The target was sodium/calcium exchanger regulatory protein 1-like from *Pollicipes pollicipes*; the binder was an antibody Fv, a VH paired with a VL, each numbered sequentially along the chain shown.

Target: MVDYNGSYTLVSSDNFDEFLKAMGASAVMRTAAQVGKPTIHVSVSGDHWKLRQTTKLSSTSMEFDVGVPRHLSAPGGASVTSVITKERDRLIEKRTGADKNPETVREFTSSQLKVTLKVDDVVCVRVFQKQ

Starting binder: VH: DVQLQESGPSLVKPSQTLSLTCSVTGDSVSSAFWSWIRKFPGNRLEYMGYVDTDGDAYYNPSLKSRISITRDTSKNQYYLDLNSVTTEDTATYYCANRALSYWGQGTLVTVSA VL: DIVLTQSPATLSVTPGNSVSLSCRASQSKEIIVHWYQQKSHESPRLLIKANYERASGIPSRFSGSGSGTDFTLSINSVETEDFGMYFCQQNTDYTATFGGGTKLEIK

Backbone model:
């Protein structure tokens, strides 16, 4: 059984700039988003998950229950719905309600977390090593 | 893994407060969201509400004037208080996580004069 | 509020035969339905997560399908241990709702 709890530090990133471009991020925002090597801290209690992403300059977090929708506010007041489901060791996040609705798959092994981001025909893969 | 156990009185008089405890083992009560659900005679299930990791509670609108869900992190427990009960509140009460994937055994509470 | 309507209310079946249980949602928004089994004197047991994913330890004879407003739990080759109540359920932001249940009983 895979132990999901722990810290996972970025070791490879493929096509992330193109993903951000497809999401409509400006060049300034894309540069800022790619500074440093983020670490994702995973904490799991049953089906309750906390994911905290840190760099030297920032910390963001999200908290979810598997299969329970979350309503997020987008800039401009649009309502975005996010639902994360789990199939074996894969978390599958789907969003609706925005102009661009990416799909995110987070796949765990005993040593790594692989994050696949898809929007339109753009696919980004980021791999994190468990510390 | 996580285990949940309800406790409290099996008989409560009308107009009183029904108070139940859920004891959590295998995890910290502060690490997840925790729910109360009840099943009426006739097999109807009703979600009552939950308490989040900050200790804030969220309730089914049908109950919000009468319900309180709280927790005590030092005892690793969370609680249901349902005020002003009537015989219509007779049910089996369950604690569960927010995703409803782990359930306690349930406890029957009868409201009777 | 979303209402889940289960049909039939009671389903009689001879062990070995297959059945389908229906759950219909009052709204066609993008909802996710979960399925539970509850036998007499037991707590609900999660069978199917997110329309079609079997929960851990659930036999492969159970499967879920559907989208939109129509969701189905299928049991291939019903076994005697499968008799009991079945509920569909969905989550909203701060609550959850359950269907009224289908009683699966021996014919």

Every structure and every effect described here was computed; none has been measured in an experiment.

The first mutant carried two VH mutations, A32N in CDR-H1 and R98W in CDR-H3. In the parent sequence, A32 packed on the target's H48, and R98 lay against its D65 and V68. In the event of A32N plus R98W, affinity for the target would probably decrease sharply. No trustworthy placement of the mutant emerged, so its new contacts are unknown. Tryptophan lacks arginine's positive charge, which may have mattered beside D65, but the pair was not separated.

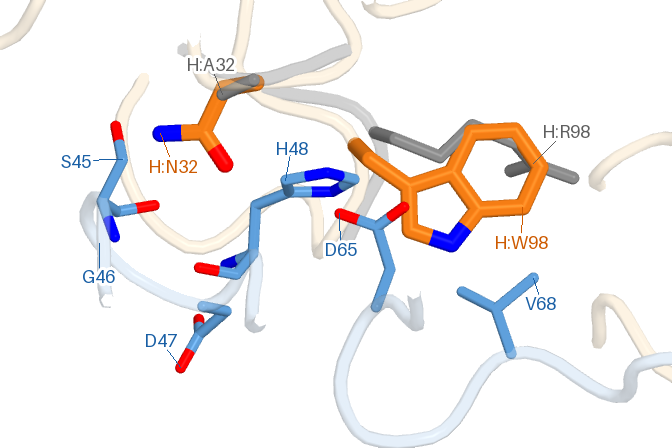
VH A32N and R98W near target residues S45, G46, D47, H48, D65 and V68, with the old side chains gray, the new ones orange and the target blue. In every panel, a dashed line is a polar contact in that particular model; the text follows the consensus of the predictions, so the two can differ.

The next mutant changed two neighbors in CDR-L2 of the VL, Y52S and E53Y. Y52 had only grazed the target's E87; E53 packed on that same residue despite their like charges. With Y52S and E53Y in place, predicted binding fell steeply. The model could not settle on a docked arrangement. Removing a negative charge near E87 might have been expected to help, so the contacts do not explain the loss.

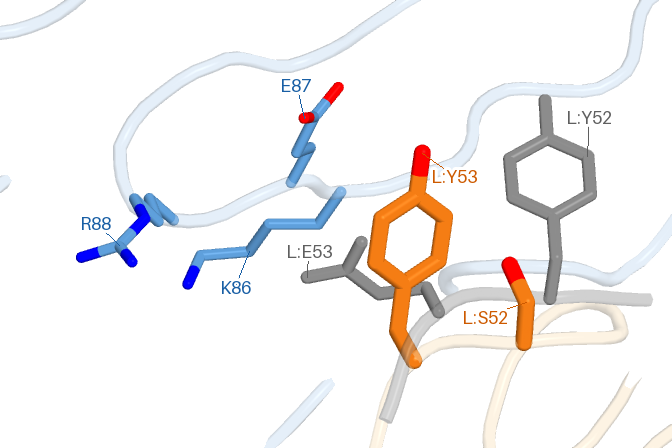
VL Y52S and E53Y near target residues K86, E87 and R88.

R98M, in CDR-H3 of the VH, was then made alone. The arginine it replaced packed on D65 and V68 of the target. If R98M were tested, it would be expected to come out far behind the running best. Again the binder could not be placed reliably. Methionine is long and can cover a hydrophobic residue such as V68, but it carries no charge to complement D65, a likely reason for the loss.

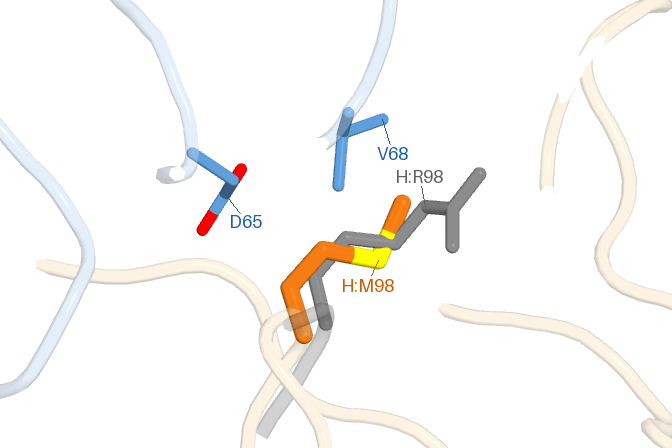
VH R98M near target residues D65 and V68.

Two VL mutations followed: I32V in CDR-L1 and D93E in CDR-L3. I32 packed on the target's V83, while D93 both packed on and hydrogen-bonded to its H71. If we introduced I32V and D93E, what we would see, by prediction, was tighter binding, and both entered the parent sequence. V32 now only brushed G67, whereas E93 packed on P69, R70 and H71 and hydrogen-bonded to the backbone of H71. Glutamate's extra length probably let its negative charge approach R70, although the mutations were not tried singly.

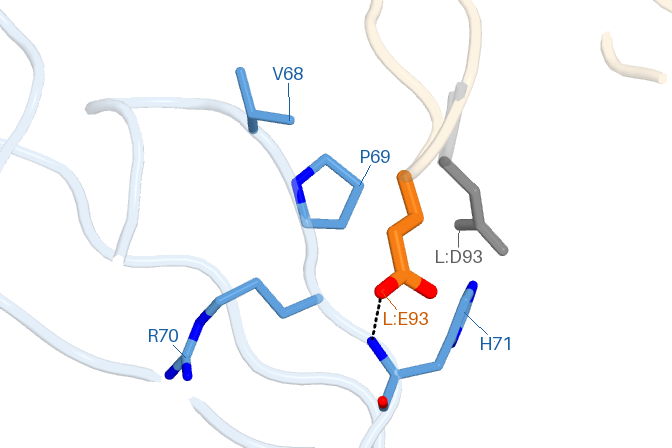
VL D93E near target residues V68, P69, R70 and H71.

From this new parent sequence, the next mutant joined A50Y to E53Y, both in CDR-L2 of the VL. A50 packed on the target's T85 and E53 on its E87. The A50Y/E53Y variant's affinity probably sank well below the running best. No dependable interface was predicted. Two bulky tyrosines may simply have been too large for a place where a small alanine had fitted, but neither was isolated.

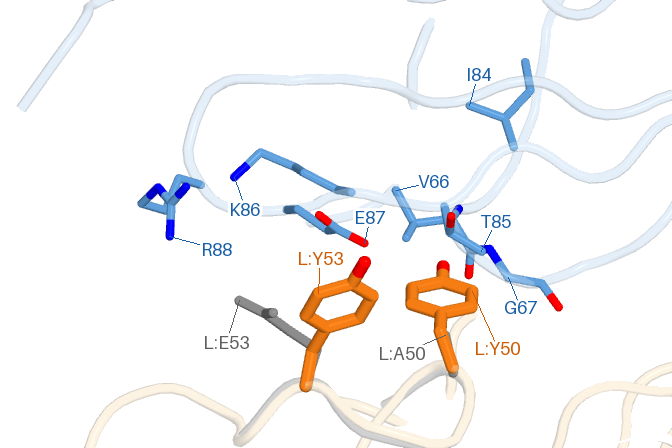
VL A50Y and E53Y near target residues V66, G67, I84, T85, K86, E87 and R88.

In CDR-H3 of the VH, N97H was combined with S101F. N97 made marginal contact with the target's D47, and S101 hydrogen-bonded to it. Should N97H and S101F be made, recognition of the target was predicted to deteriorate severely. The mutant had no credible bound pose. Phenylalanine's side chain cannot hydrogen-bond to D47 as serine's can, a plausible part of the cost, with the share due to N97H unknown.

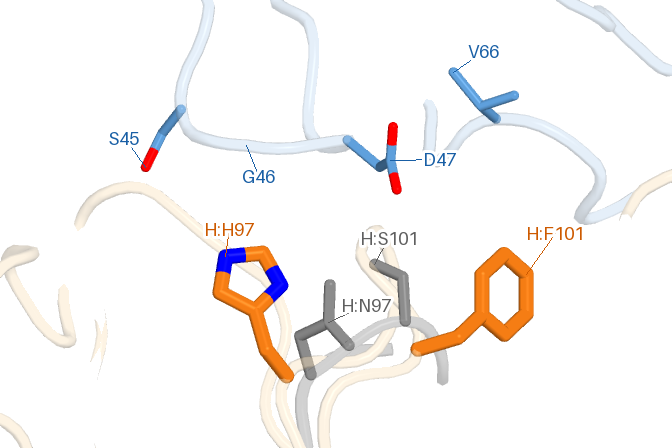
VH N97H and S101F near target residues S45, G46, D47 and V66.

Another mutant paired R98M in the VH with E93Y in the VL. R98 still packed on D65 and V68, and E93 held P69, R70 and H71 of the target. In the event of R98M plus E93Y, affinity would probably decrease greatly. The modelled complex was too uncertain to read. R98M had already fared as badly alone, so this result says little about tyrosine at position 93, beyond its lack of glutamate's charge.

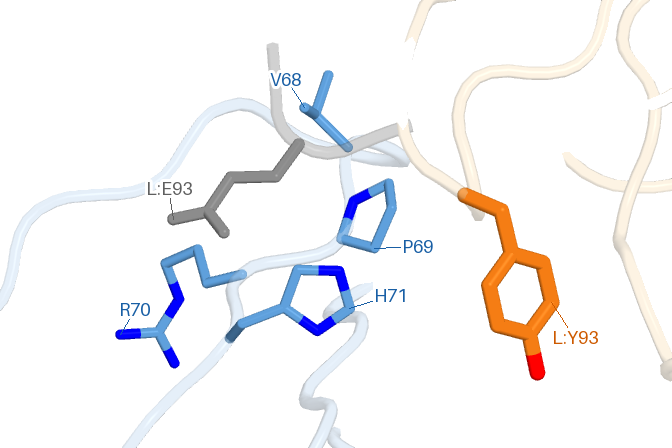
VL E93Y near target residues V68, P69, R70 and H71.

D27G, in CDR-H1 of the VH, was a single mutation. D27 hydrogen-bonded to the target's S45. With D27G in place, predicted binding dropped far below that of the parent sequence. G27 made no lasting contact with the target. Glycine has no side chain with which to replace the lost hydrogen bond, which probably accounts for at least some of the fall.

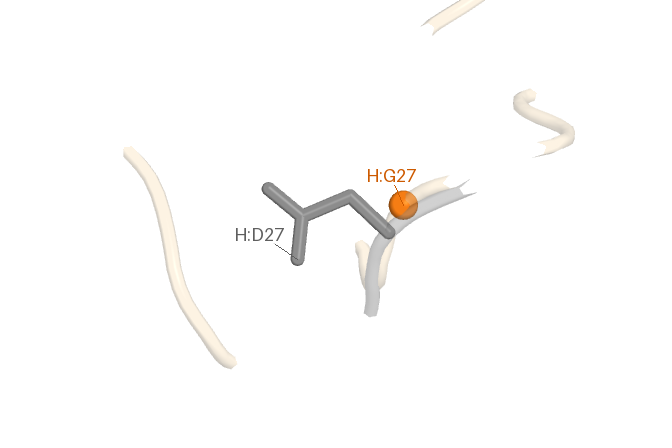
VH D27G, with no target residue close enough to be drawn.

Three VL mutations came together next: E53Y in CDR-L2, with N91Y and T92L in CDR-L3. E53 packed on the target's E87; N91 packed on V68 and hydrogen-bonded to the backbone of G67; T92 skimmed V68 and P69. If this triple mutant were tested, it would be expected to come out behind the running best, though not drastically. Y53 moved to T85, Y91 packed on V68 and P69, and L92 held nothing steadily. VL H34 gained a hydrogen bond to the G67 backbone, but A50 lost T85 and E93 lost R70. The gains apparently did not repay those losses.

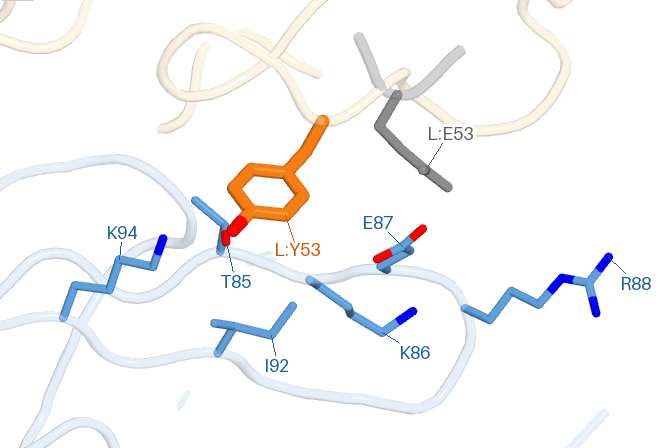
VL E53Y near target residues T85, K86, E87, R88, I92 and K94.

The following mutant combined R98K and Y102F in CDR-H3 of the VH with E30K in CDR-L1 of the VL. R98 packed on D65 and V68, Y102 lightly touched G46, and E30 packed on T96. If we introduced all three, what we would see, by prediction, was much looser binding. No firm pose was found. Lysine keeps arginine's positive charge, so charge alone may not be enough at position 98, but the other two mutations cloud the point.

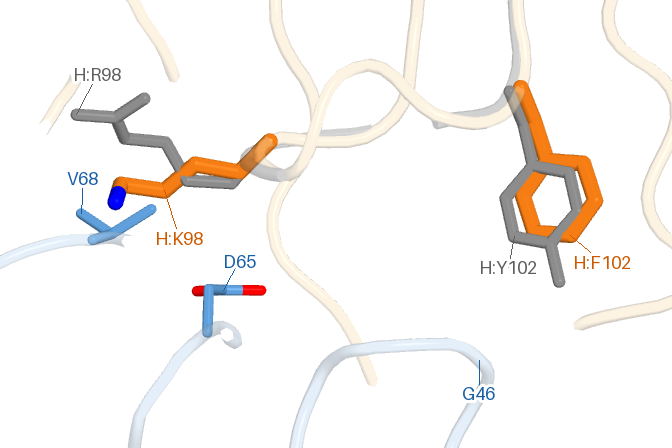
VH R98K and Y102F near target residues G46, D65 and V68.

F33R was made alone in CDR-H1 of the VH. F33 packed on the target's H48. The F33R variant's affinity probably rose above the running best, and R33 joined the parent sequence. The arginine kept the contact with H48 and added a salt bridge with D65, while VH D27 now also packed on S45. The new pairing of opposite charges is the likeliest reason for the gain.

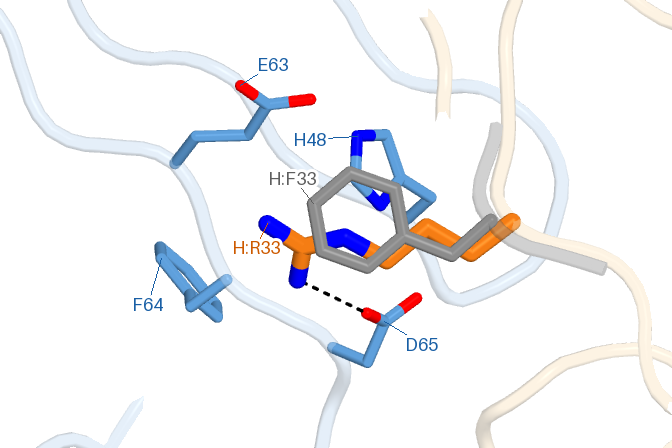
VH F33R near target residues H48, E63, F64 and D65.

Two VL residues changed next: K49R, in the framework, and N91E, in CDR-L3. K49 hydrogen-bonded to the backbone of the target's K86, and N91 to that of G67 while packing on V68. Should K49R and N91E be made, recognition of the target was predicted to deteriorate. R49 formed a salt bridge with D47 and reached V66 and G67, and E91 packed on V68 and P69. Yet N91's hydrogen bond was gone, as was one between E93 and H71. Those losses may have outweighed the new salt bridge.

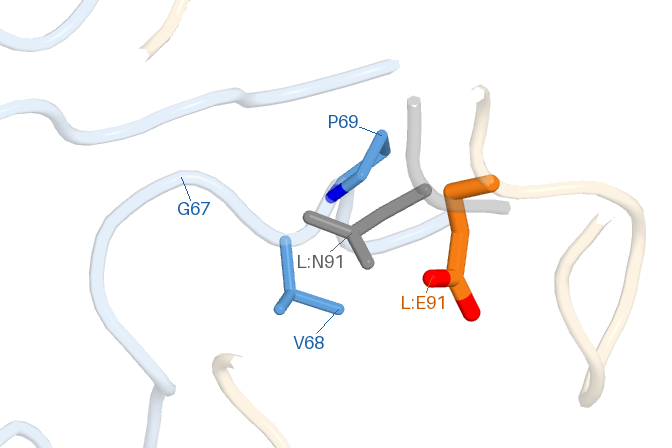
VL N91E near target residues G67, V68 and P69.

Another triple mutant joined VH D27S to VL E30G and E93V. D27 hydrogen-bonded to and packed on S45, E30 packed on T96, and E93 held P69, R70 and H71. In the event of these mutations, affinity would probably decrease markedly. The prediction offered no reliable interface. Valine is shorter than glutamate and uncharged, so it could hardly replace E93's polar contacts, though no single mutation can be blamed.

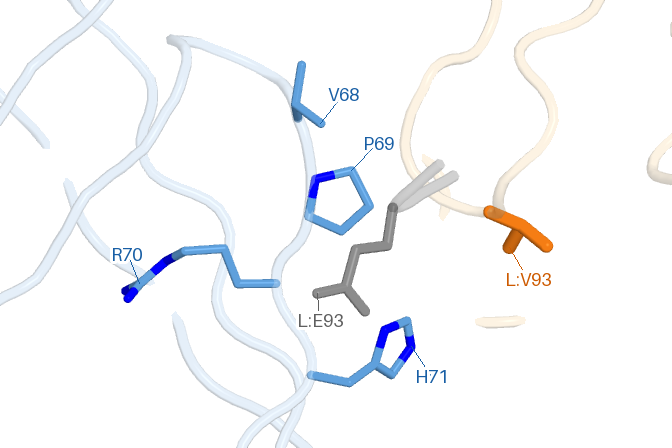
VL E93V near target residues V68, P69, R70 and H71.

The next mutant carried S31F in CDR-H1 and T53S in CDR-H2 of the VH, with V32I in CDR-L1 of the VL. S31 scarcely met S45 and H48; T53 packed on H48 and hydrogen-bonded to E63; V32 just touched G67 and V83. With all three in place, predicted binding rose, and they were carried forward. F31 packed on S43, V44, S45, H48 and K50, and its backbone hydrogen-bonded to H48 and K50. S53 kept only the bond to E63, and I32 packed on V83 again. Phenylalanine's large aromatic surface probably contributed most of the new contact, but the gain belongs to the trio.

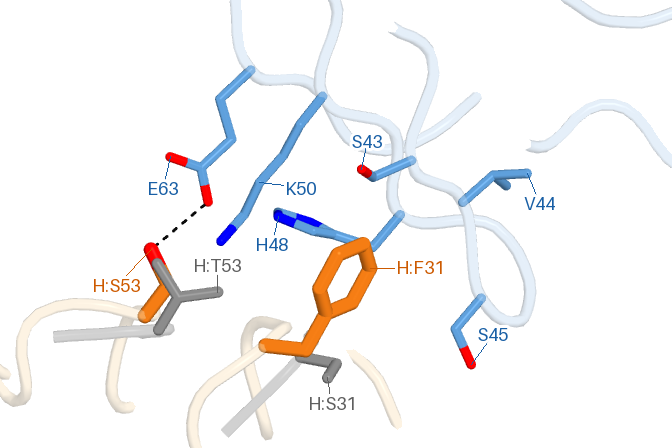
VH S31F and T53S near target residues S43, V44, S45, H48, K50 and E63.

This mutant was the best overall, predicted to bind far better than the starting binder. It differed by S31F, F33R and T53S in the VH and D93E in the VL.

Final binder: VH: DVQLQESGPSLVKPSQTLSLTCSVTGDSVSFARWSWIRKFPGNRLEYMGYVDSDGDAYYNPSLKSRISITRDTSKNQYYLDLNSVTTEDTATYYCANRALSYWGQGTLVTVSA VL: DIVLTQSPATLSVTPGNSVSLSCRASQSKEIIVHWYQQKSHESPRLLIKANYERASGIPSRFSGSGSGTDFTLSINSVETEDFGMYFCQQNTEYTATFGGGTKLEIK

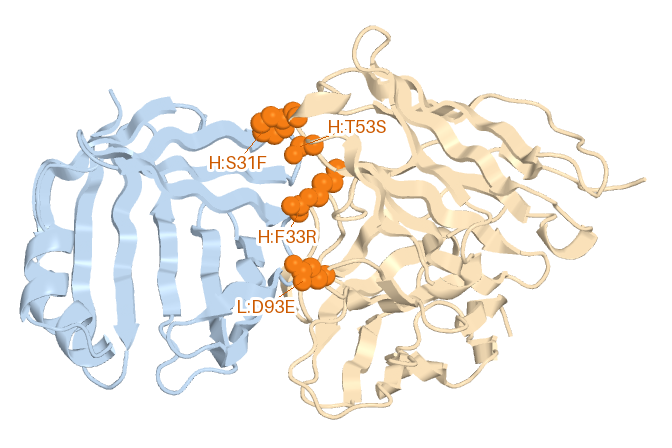
The whole final complex, with the target pale blue, the binder pale orange and the side chains that differ from the start shown as orange spheres.

The predictions favor a VH that meets the target's acidic D65 with positive charge. R33 gained from it, and R98 should stay arginine: methionine failed alone, while tryptophan and lysine failed only in company. VH position 27 wants an aspartate to hold S45; glycine was costly, and serine remains unresolved. A large aromatic at VH 31 appears to suit the stretch from S43 to K50, and a small hydroxyl at VH 53 can keep E63.

On the VL, position 93 favors glutamate, long and acidic, beside R70 and H71. Position 91 seems best left as asparagine, bonded to the G67 backbone. Valine and isoleucine at 32 both appeared in improved mutants, so neither is clearly preferred. Tyrosine at 53 is best avoided, though it was never tested alone. Bulk at VL 50 or VH 101 is also a doubtful choice, again on the evidence of combined mutations only.